User: The target is an AbiEi antitoxin C-terminal domain-containing protein from Saccharothrix: MDQVIKAADLKAAGVPGYLIDLKCRPGGPWQRILPGVVLLSASPPTRAQRLQAALAYAGPKAVVTGVDALHAHGLHTLPPPARIHLLQPATNRRSCAEHVLLERTTRPPKVVVEAGLPLAEPTRATLDAARHEPDPLRQHHLLSTAVRSGLCTLTSLTRELNAGSKRGTATPRATLKLLSALLR

The starting design is a 68-residue minibinder: NRDLEREERRLERALEIYEALFRAYLERYESGEIKSEDEIRETIKDMIETLIIIIILKILLAAVRRRQ

Predicted starting complex, target first:
Amino acid sequence: MDQVIKAADLKAAGVPGYLIDLKCRPGGPWQRILPGVVLLSASPPTRAQRLQAALAYAGPKAVVTGVDALHAHGLHTLPPPARIHLLQPATNRRSCAEHVLLERTTRPPKVVVEAGLPLAEPTRATLDAARHEPDPLRQHHLLSTAVRSGLCTLTSLTRELNAGSKRGTATPRATLKLLSALLR
Amino acid sequence: NRDLEREERRLERALEIYEALFRAYLERYESGEIKSEDEIRETIKDMIETLIIIIILKILLAAVRRRQ
């Protein structure tokens, strides 16, 4: 926890709410980066700060998935995603926020901790990104890049696709079949 | 004692938070991002007030730990 702190934690430590409001006004030293989440800097948030804030917003059981998780697993060649993609338990009622995609799941992934971030393992992270990628060319690039990097295999992706919800799986399934033919 | 252990944890968390506040104000002061005399004076005031609270929390924490 560097400069990202929940407002509730500041209050519990004795920082009054009116002071938090004052420090977060335009021109002040702090900013509200998400509902209930304060950044102790006026500078534009870094990606790492946005990830920490998204996790603080979503709660302690949230897991980073999609392209941000793949970046943390070492796949740096993918373009940065527009939204931070988090998985949360199906019982969690936290809604999406600006630049944060919260996806409920009844099948939590295997969690890998890297650089202090709870990440979905690479196969799940790849499929979560693919299921939420509407552009078929970008989806193909994502799947192909993940397989070629060695982070996951066509077999692991197919098994994970079959184990989960069938929603959004038709296009990724067709792409995996095509990749299997092309990468032989 | 559960009451003392709870108070110790509360003080440790508060100290962590106020140390983060101090570091943030120090970084703001050292960055050169603030240029007006009013903003500089206010940042220094915030640093001093935060430092005083940190000292008080450390004294209280030491006292709680001694009683255990």

Where do they meet?

Reply: The binder's first helix lies across a mostly nonpolar patch formed by target Ala13, Val15, Pro29, Trp30 and Leu40. Salt bridges join binder Arg13 to target Asp9, and binder Asp46, in the second helix, to target Lys23. All structures and outcomes here are predictions, so real binding may differ.

User: In the binder, Arg13 pairs with target Asp9, and second-helix Glu42 grazes target Lys23. What do Arg13Gly and Glu42Met do?

Reply: This candidate ranks far worse than the start, with no reliable placement on the target. Glycine removes the salt bridge and may loosen the helix, though either substitution could be responsible.

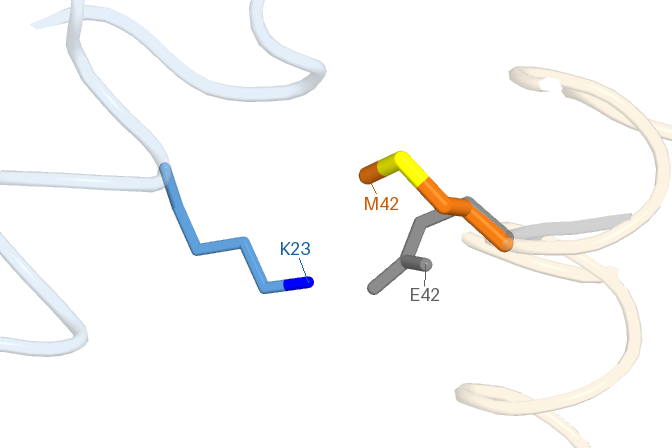
Glu42Met is overlaid on the earlier pose near target Lys23, with the old side chain gray, the new one orange and the target blue. Dashes in these pictures mark polar contacts in a single prediction; the text counts only contacts that most of the models share.

User: What about Leu21Val and Tyr25Phe in the first helix? The leucine rests on target Trp30 and Leu40, the tyrosine on target Pro29 and Trp30.

Reply: They rank about the same, so the parent sequence, meaning the best so far, stays. Val21 keeps only target Trp30, while Phe25 keeps both partners. Binder Tyr18 loses its hydrogen bond, but binder Arg23 and Glu42 engage target Met1 and Lys23, perhaps balancing the losses.

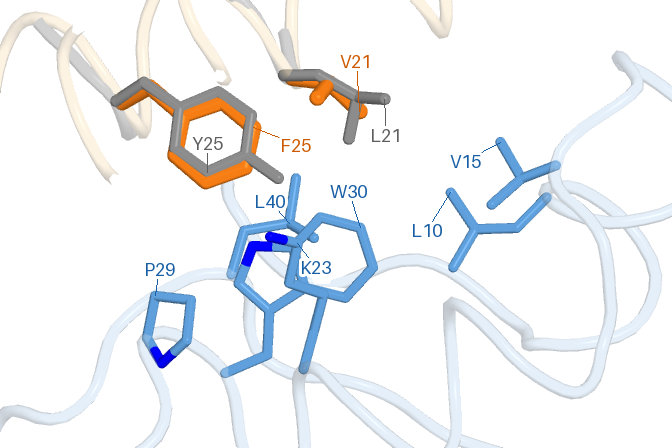
Leu21Val and Tyr25Phe appear with target Pro29, Trp30 and Leu40.

User: Binder Glu16, in the first helix, has no consistent partner. How does Glu16Arg fare?

Reply: It ranks far worse, and the binder's position becomes uncertain. The contacts do not explain why.

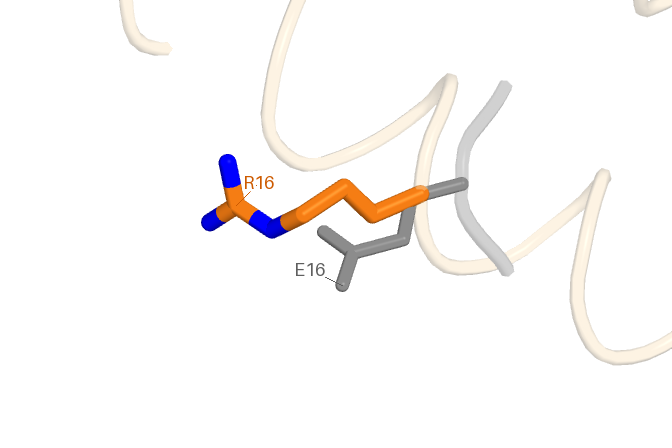
Glu16Arg is shown with no target residue close enough to draw.

User: And Glu33Met, in the binder's loop, where the glutamate brushes target Ser43?

Reply: That ranks better and becomes the parent sequence. Met33 makes no lasting contact, so the reason is unclear.

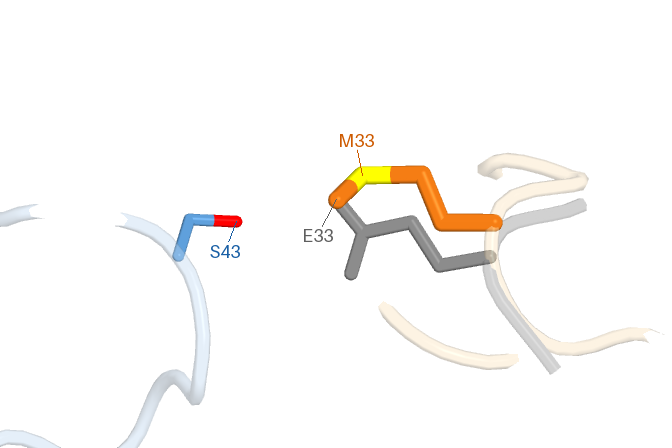
Glu33Met appears beside target Ser43.

User: Binder Ile17 sits against target Asp9 and Ala13. What happens with Ile17Leu?

Reply: The candidate ranks far worse and cannot be placed with confidence. The two side chains match in size, which suggests that isoleucine's branching matters here.

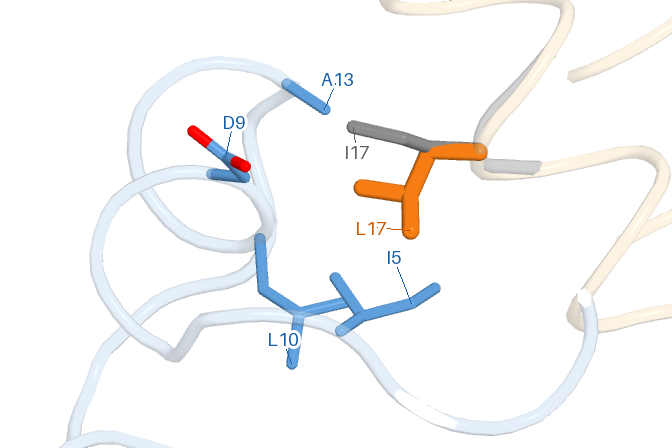
Ile17Leu is overlaid on the earlier pose near target Ile5, Asp9, Leu10 and Ala13.

User: How about Ala14Val with Arg23Met? The alanine touches target Ala13, and the arginine forms a salt bridge with target Asp2.

Reply: Together they rank far worse, without a dependable pose. Valine may crowd a close approach to the target, and methionine cannot keep the charge pair.

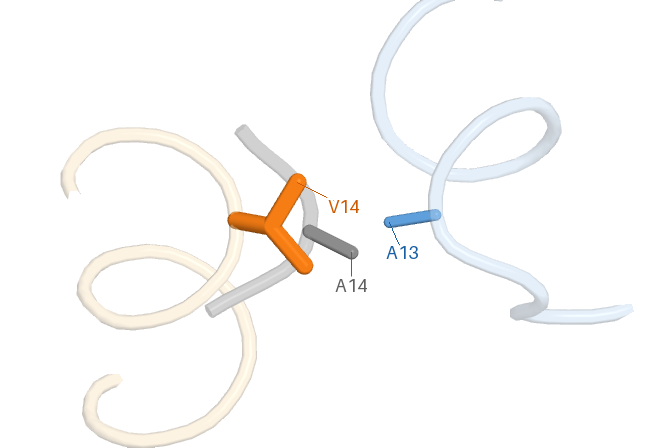
Ala14Val appears beside target Ala13.

User: Binder Tyr25 lies on target Pro29 and Trp30. What does Tyr25Leu do?

Reply: It ranks far worse, leaving the pose unresolved. Since phenylalanine is tolerated in the earlier pair, these target rings probably favor a flat aromatic partner.

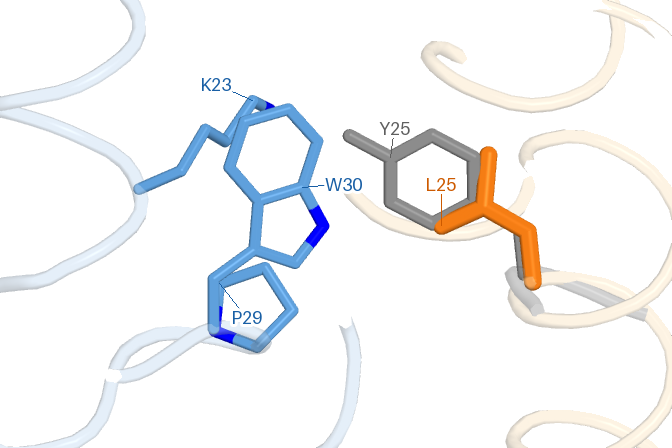
Tyr25Leu is overlaid on the earlier pose near target Lys23, Pro29 and Trp30.

User: And Leu21His, where the leucine meets target Trp30 and Leu40?

Reply: This also ranks far worse, with no trustworthy placement. Burying a polar ring in this greasy patch is probably costly.

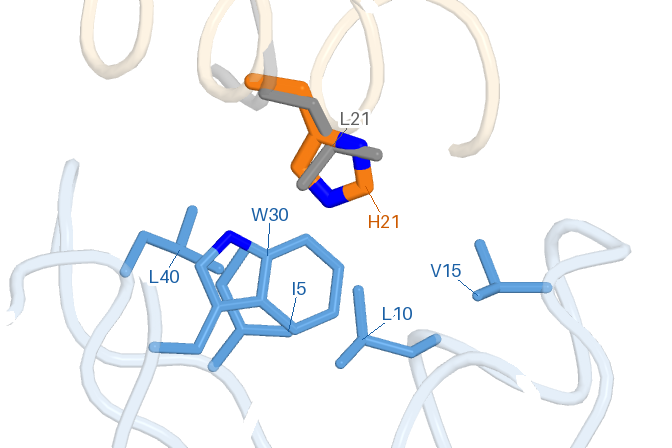
Leu21His is overlaid on the earlier pose near target Leu10, Trp30 and Leu40.

User: What about Arg13His with Ile17Leu? The arginine pairs with target Asp9, and the isoleucine touches target Asp9 and Ala13.

Reply: The pair ranks far worse, and no clear pose emerges. Histidine is shorter than arginine and mostly neutral, but Ile17Leu alone is enough to cause such a drop.

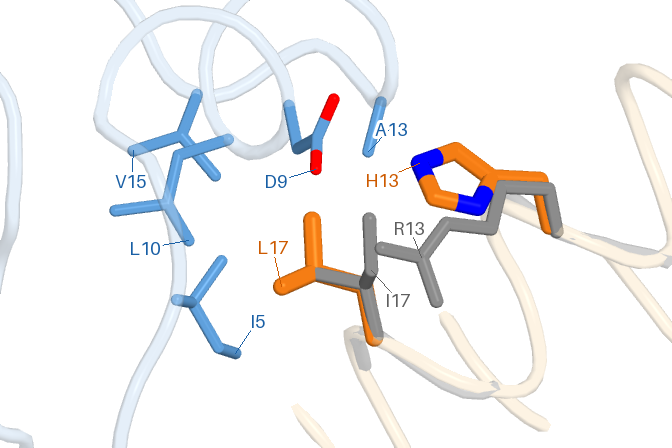
Arg13His and Ile17Leu are overlaid on the earlier pose near target Asp9 and Ala13.

User: Binder Tyr18 touches target Ala13 and Val15 and hydrogen bonds to that alanine's backbone, while binder Arg28 rests on target Pro29. How do Tyr18His and Arg28Tyr fare?

Reply: They rank better, and both join the parent sequence. His18 keeps only the packing against target Ala13, while Tyr28 covers target Pro29 and Ala42. Binder Ile17 gains target Ile5, binder Met33 gains target Ala42, and binder Tyr25 trades target Pro29 for Lys23. Broader packing may outweigh the lost hydrogen bond, though neither substitution can be credited alone.

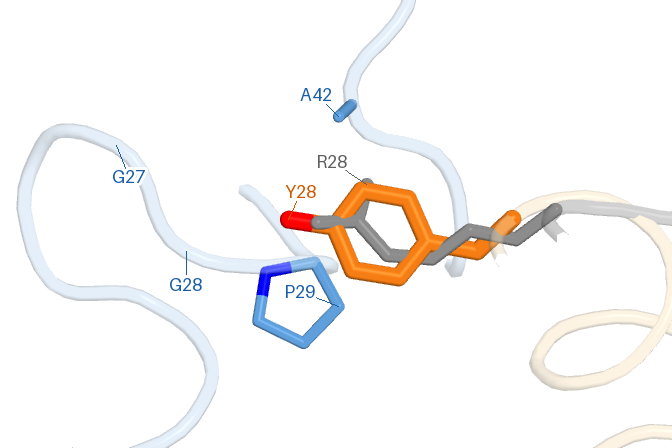
Arg28Tyr appears with target Gly27, Gly28, Pro29 and Ala42.

User: Binder Arg23 pairs with target Asp2, and binder Glu42 now pairs with target Lys23 and Arg25. What do Arg23Asn and Glu42Phe do?

Reply: The candidate ranks worse. Neither new residue holds a contact, and the links from binder Met33 to target Ala42 and binder Glu39 to target Arg25 disappear. The missing salt bridges are the likely cost.

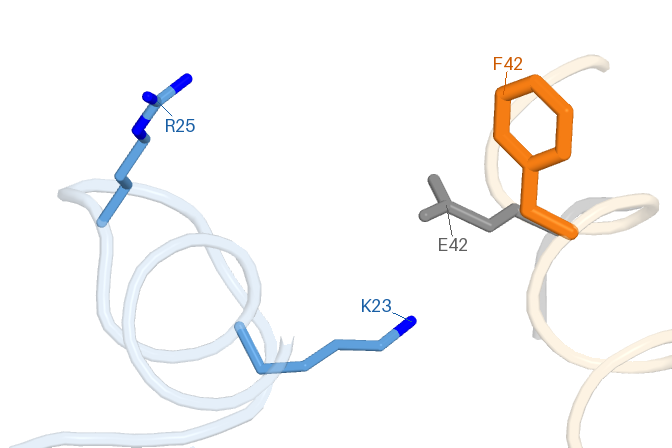
Glu42Phe appears with target Lys23 and Arg25.

User: Binder Glu16 still lacks a regular partner. What does Glu16Arg do in this parent sequence?

Reply: Here it ranks about level and is not kept. Arg16 reaches target Met1, while binder Arg13 and Arg23 lose their salt bridges and binder Ile17 loses target Ile5. A substitution's effect can evidently depend on the surrounding sequence.

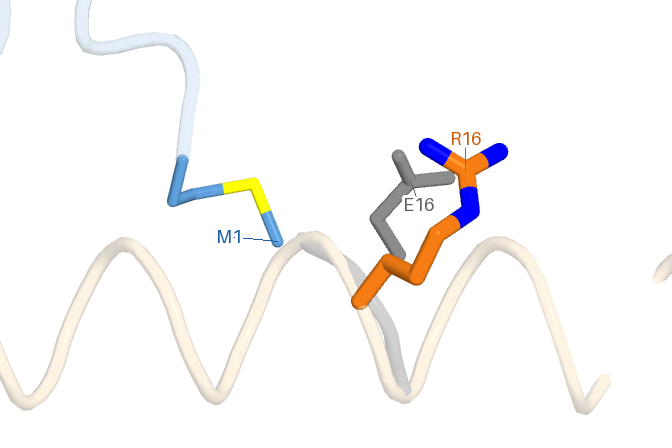
Glu16Arg appears beside target Met1.

User: How about Ala20Gly and Asp46Val? The alanine touches target Asp2, and the aspartate pairs with target Lys23.

Reply: They rank far worse, with the placement in doubt. Glycine may destabilize the first helix, while valine removes a charge pair from the second.

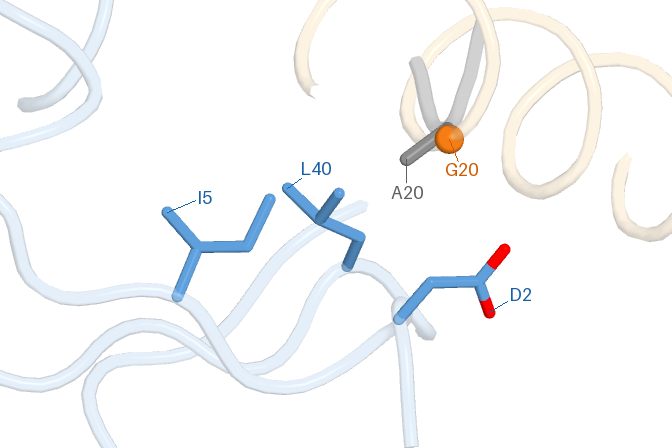
Ala20Gly is overlaid on the earlier pose near target Asp2, Ile5 and Leu40.

User: Binder His18 meets target Ala13, and binder Tyr25 meets target Lys23 and Trp30. What comes of His18Ile with Tyr25Phe?

Reply: That combination ranks worse. Phe25 retains both partners, but Ile18 only skims target Ala13 and Val15. Looser packing at position 18 is a plausible cause, though the lost hydroxyl could also matter.

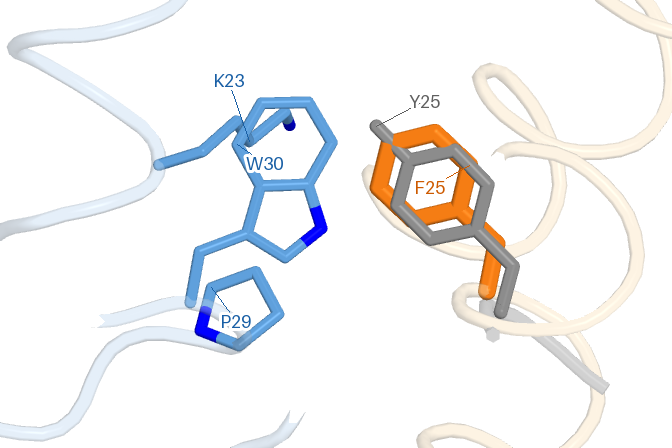
Tyr25Phe appears with target Lys23, Pro29 and Trp30.

User: And Ala14Leu with Ala20Tyr, where the alanines touch target Ala13 and Asp2, respectively?

Reply: The candidate ranks far worse and has no convincing pose. Added bulk at either position may hold the helix away from the target.

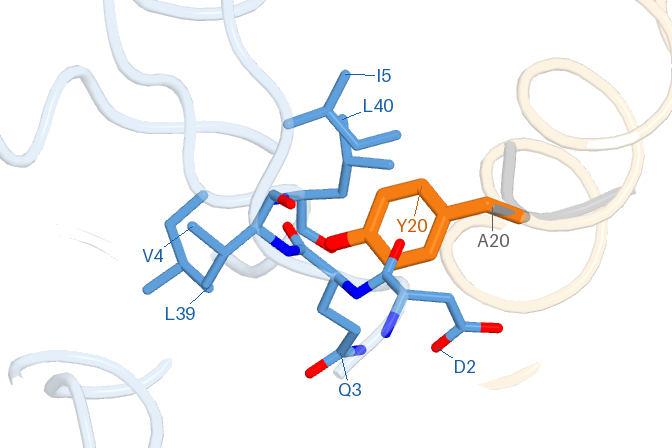
Ala20Tyr is overlaid on the earlier pose near target Asp2, Gln3, Ile5 and Leu40.

User: What about Arg13Tyr with Ile17Leu? The arginine pairs with target Asp9, and the isoleucine touches target Ile5, Asp9 and Ala13.

Reply: They rank far worse, and the binder shifts. Tyr13 hydrogen bonds to target Asp9, both new residues reach target Met1, and binder positions 14 and 17 lose target Ala13. Binder Leu21 trades target Leu40 for Leu10 and Val15, and binder Arg23 loses its salt bridge. Leucine at 17 may again seat the helix poorly.

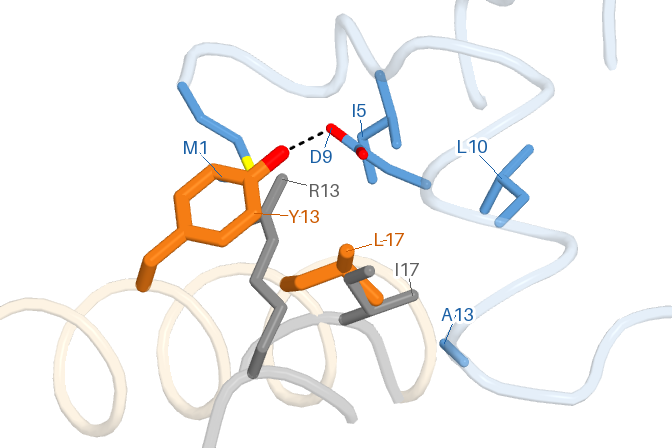
Arg13Tyr and Ile17Leu appear with target Met1, Ile5, Asp9 and Ala13.

User: Binder Leu21 lies on target Trp30 and Leu40, and binder Ala24 on that same Leu40. How do Leu21Ile and Ala24Ser fare?

Reply: This candidate ranks better and becomes the parent sequence. Ile21 fits against target Leu10 and Trp30, while Ser24 keeps target Leu40 and hydrogen bonds to target Trp30. Binder Tyr25 regains target Pro29, binder Glu27 hydrogen bonds to target Ser41, and binder Tyr28 reaches target Gly28. Together, the substitutions seem to improve the fit around the tryptophan with little added bulk.

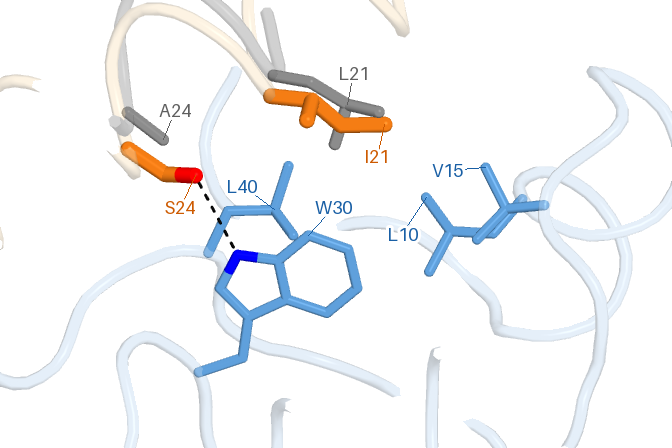
Leu21Ile and Ala24Ser appear with target Leu10, Val15, Trp30 and Leu40.

User: What do Ile21Trp and Glu39Gln do? The isoleucine touches target Leu10 and Trp30, and the second-helix glutamate pairs with target Arg25.

Reply: They rank far worse, with no reliable placement. Tryptophan is probably too large for the space, and glutamine gives up the charge.

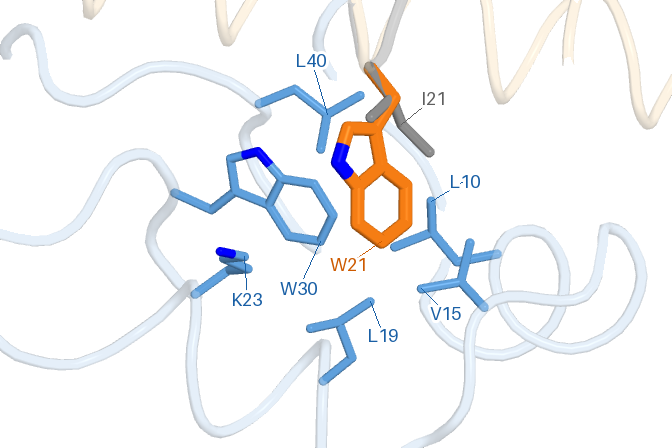
Ile21Trp is overlaid on the earlier pose near target Leu10, Val15, Trp30 and Leu40.

User: Which design is best overall?

Reply: It carries Tyr18His, Leu21Ile, Ala24Ser, Arg28Tyr and Glu33Met, ranks far better than the start, and has a confidently predicted interface: NRDLEREERRLERALEIHEAIFRSYLEYYESGMIKSEDEIRETIKDMIETLIIIIILKILLAAVRRRQ

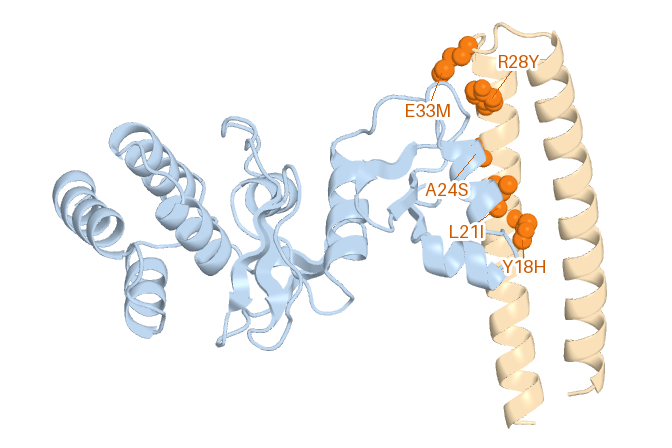
The final complex shows the target in pale blue and the binder in pale orange, with changed side chains as orange spheres.

User: What does this target want from a binder?

Reply: The predictions favor a closely fitting first helix, with isoleucine at 17 against target Ile5, Asp9 and Ala13, and a medium aliphatic residue at 21 against target Leu10 and Trp30. They favor alanines at binder positions 14 and 20, and an aromatic ring at 25 by target Pro29 and Trp30. Binder His18, Ser24 and Tyr28 also suit the site, though each is supported only as part of a pair.

Around this core, the favored design matches charges: binder Arg13, Glu39 and Asp46 face target Asp9, Arg25 and Lys23, respectively. In the binder, the predictions argue against leucine at 17 or 25 and histidine at 21. Less directly, paired substitutions warn against bulk at 14, 20 or 21, glycine in the first helix, and removing salt bridges.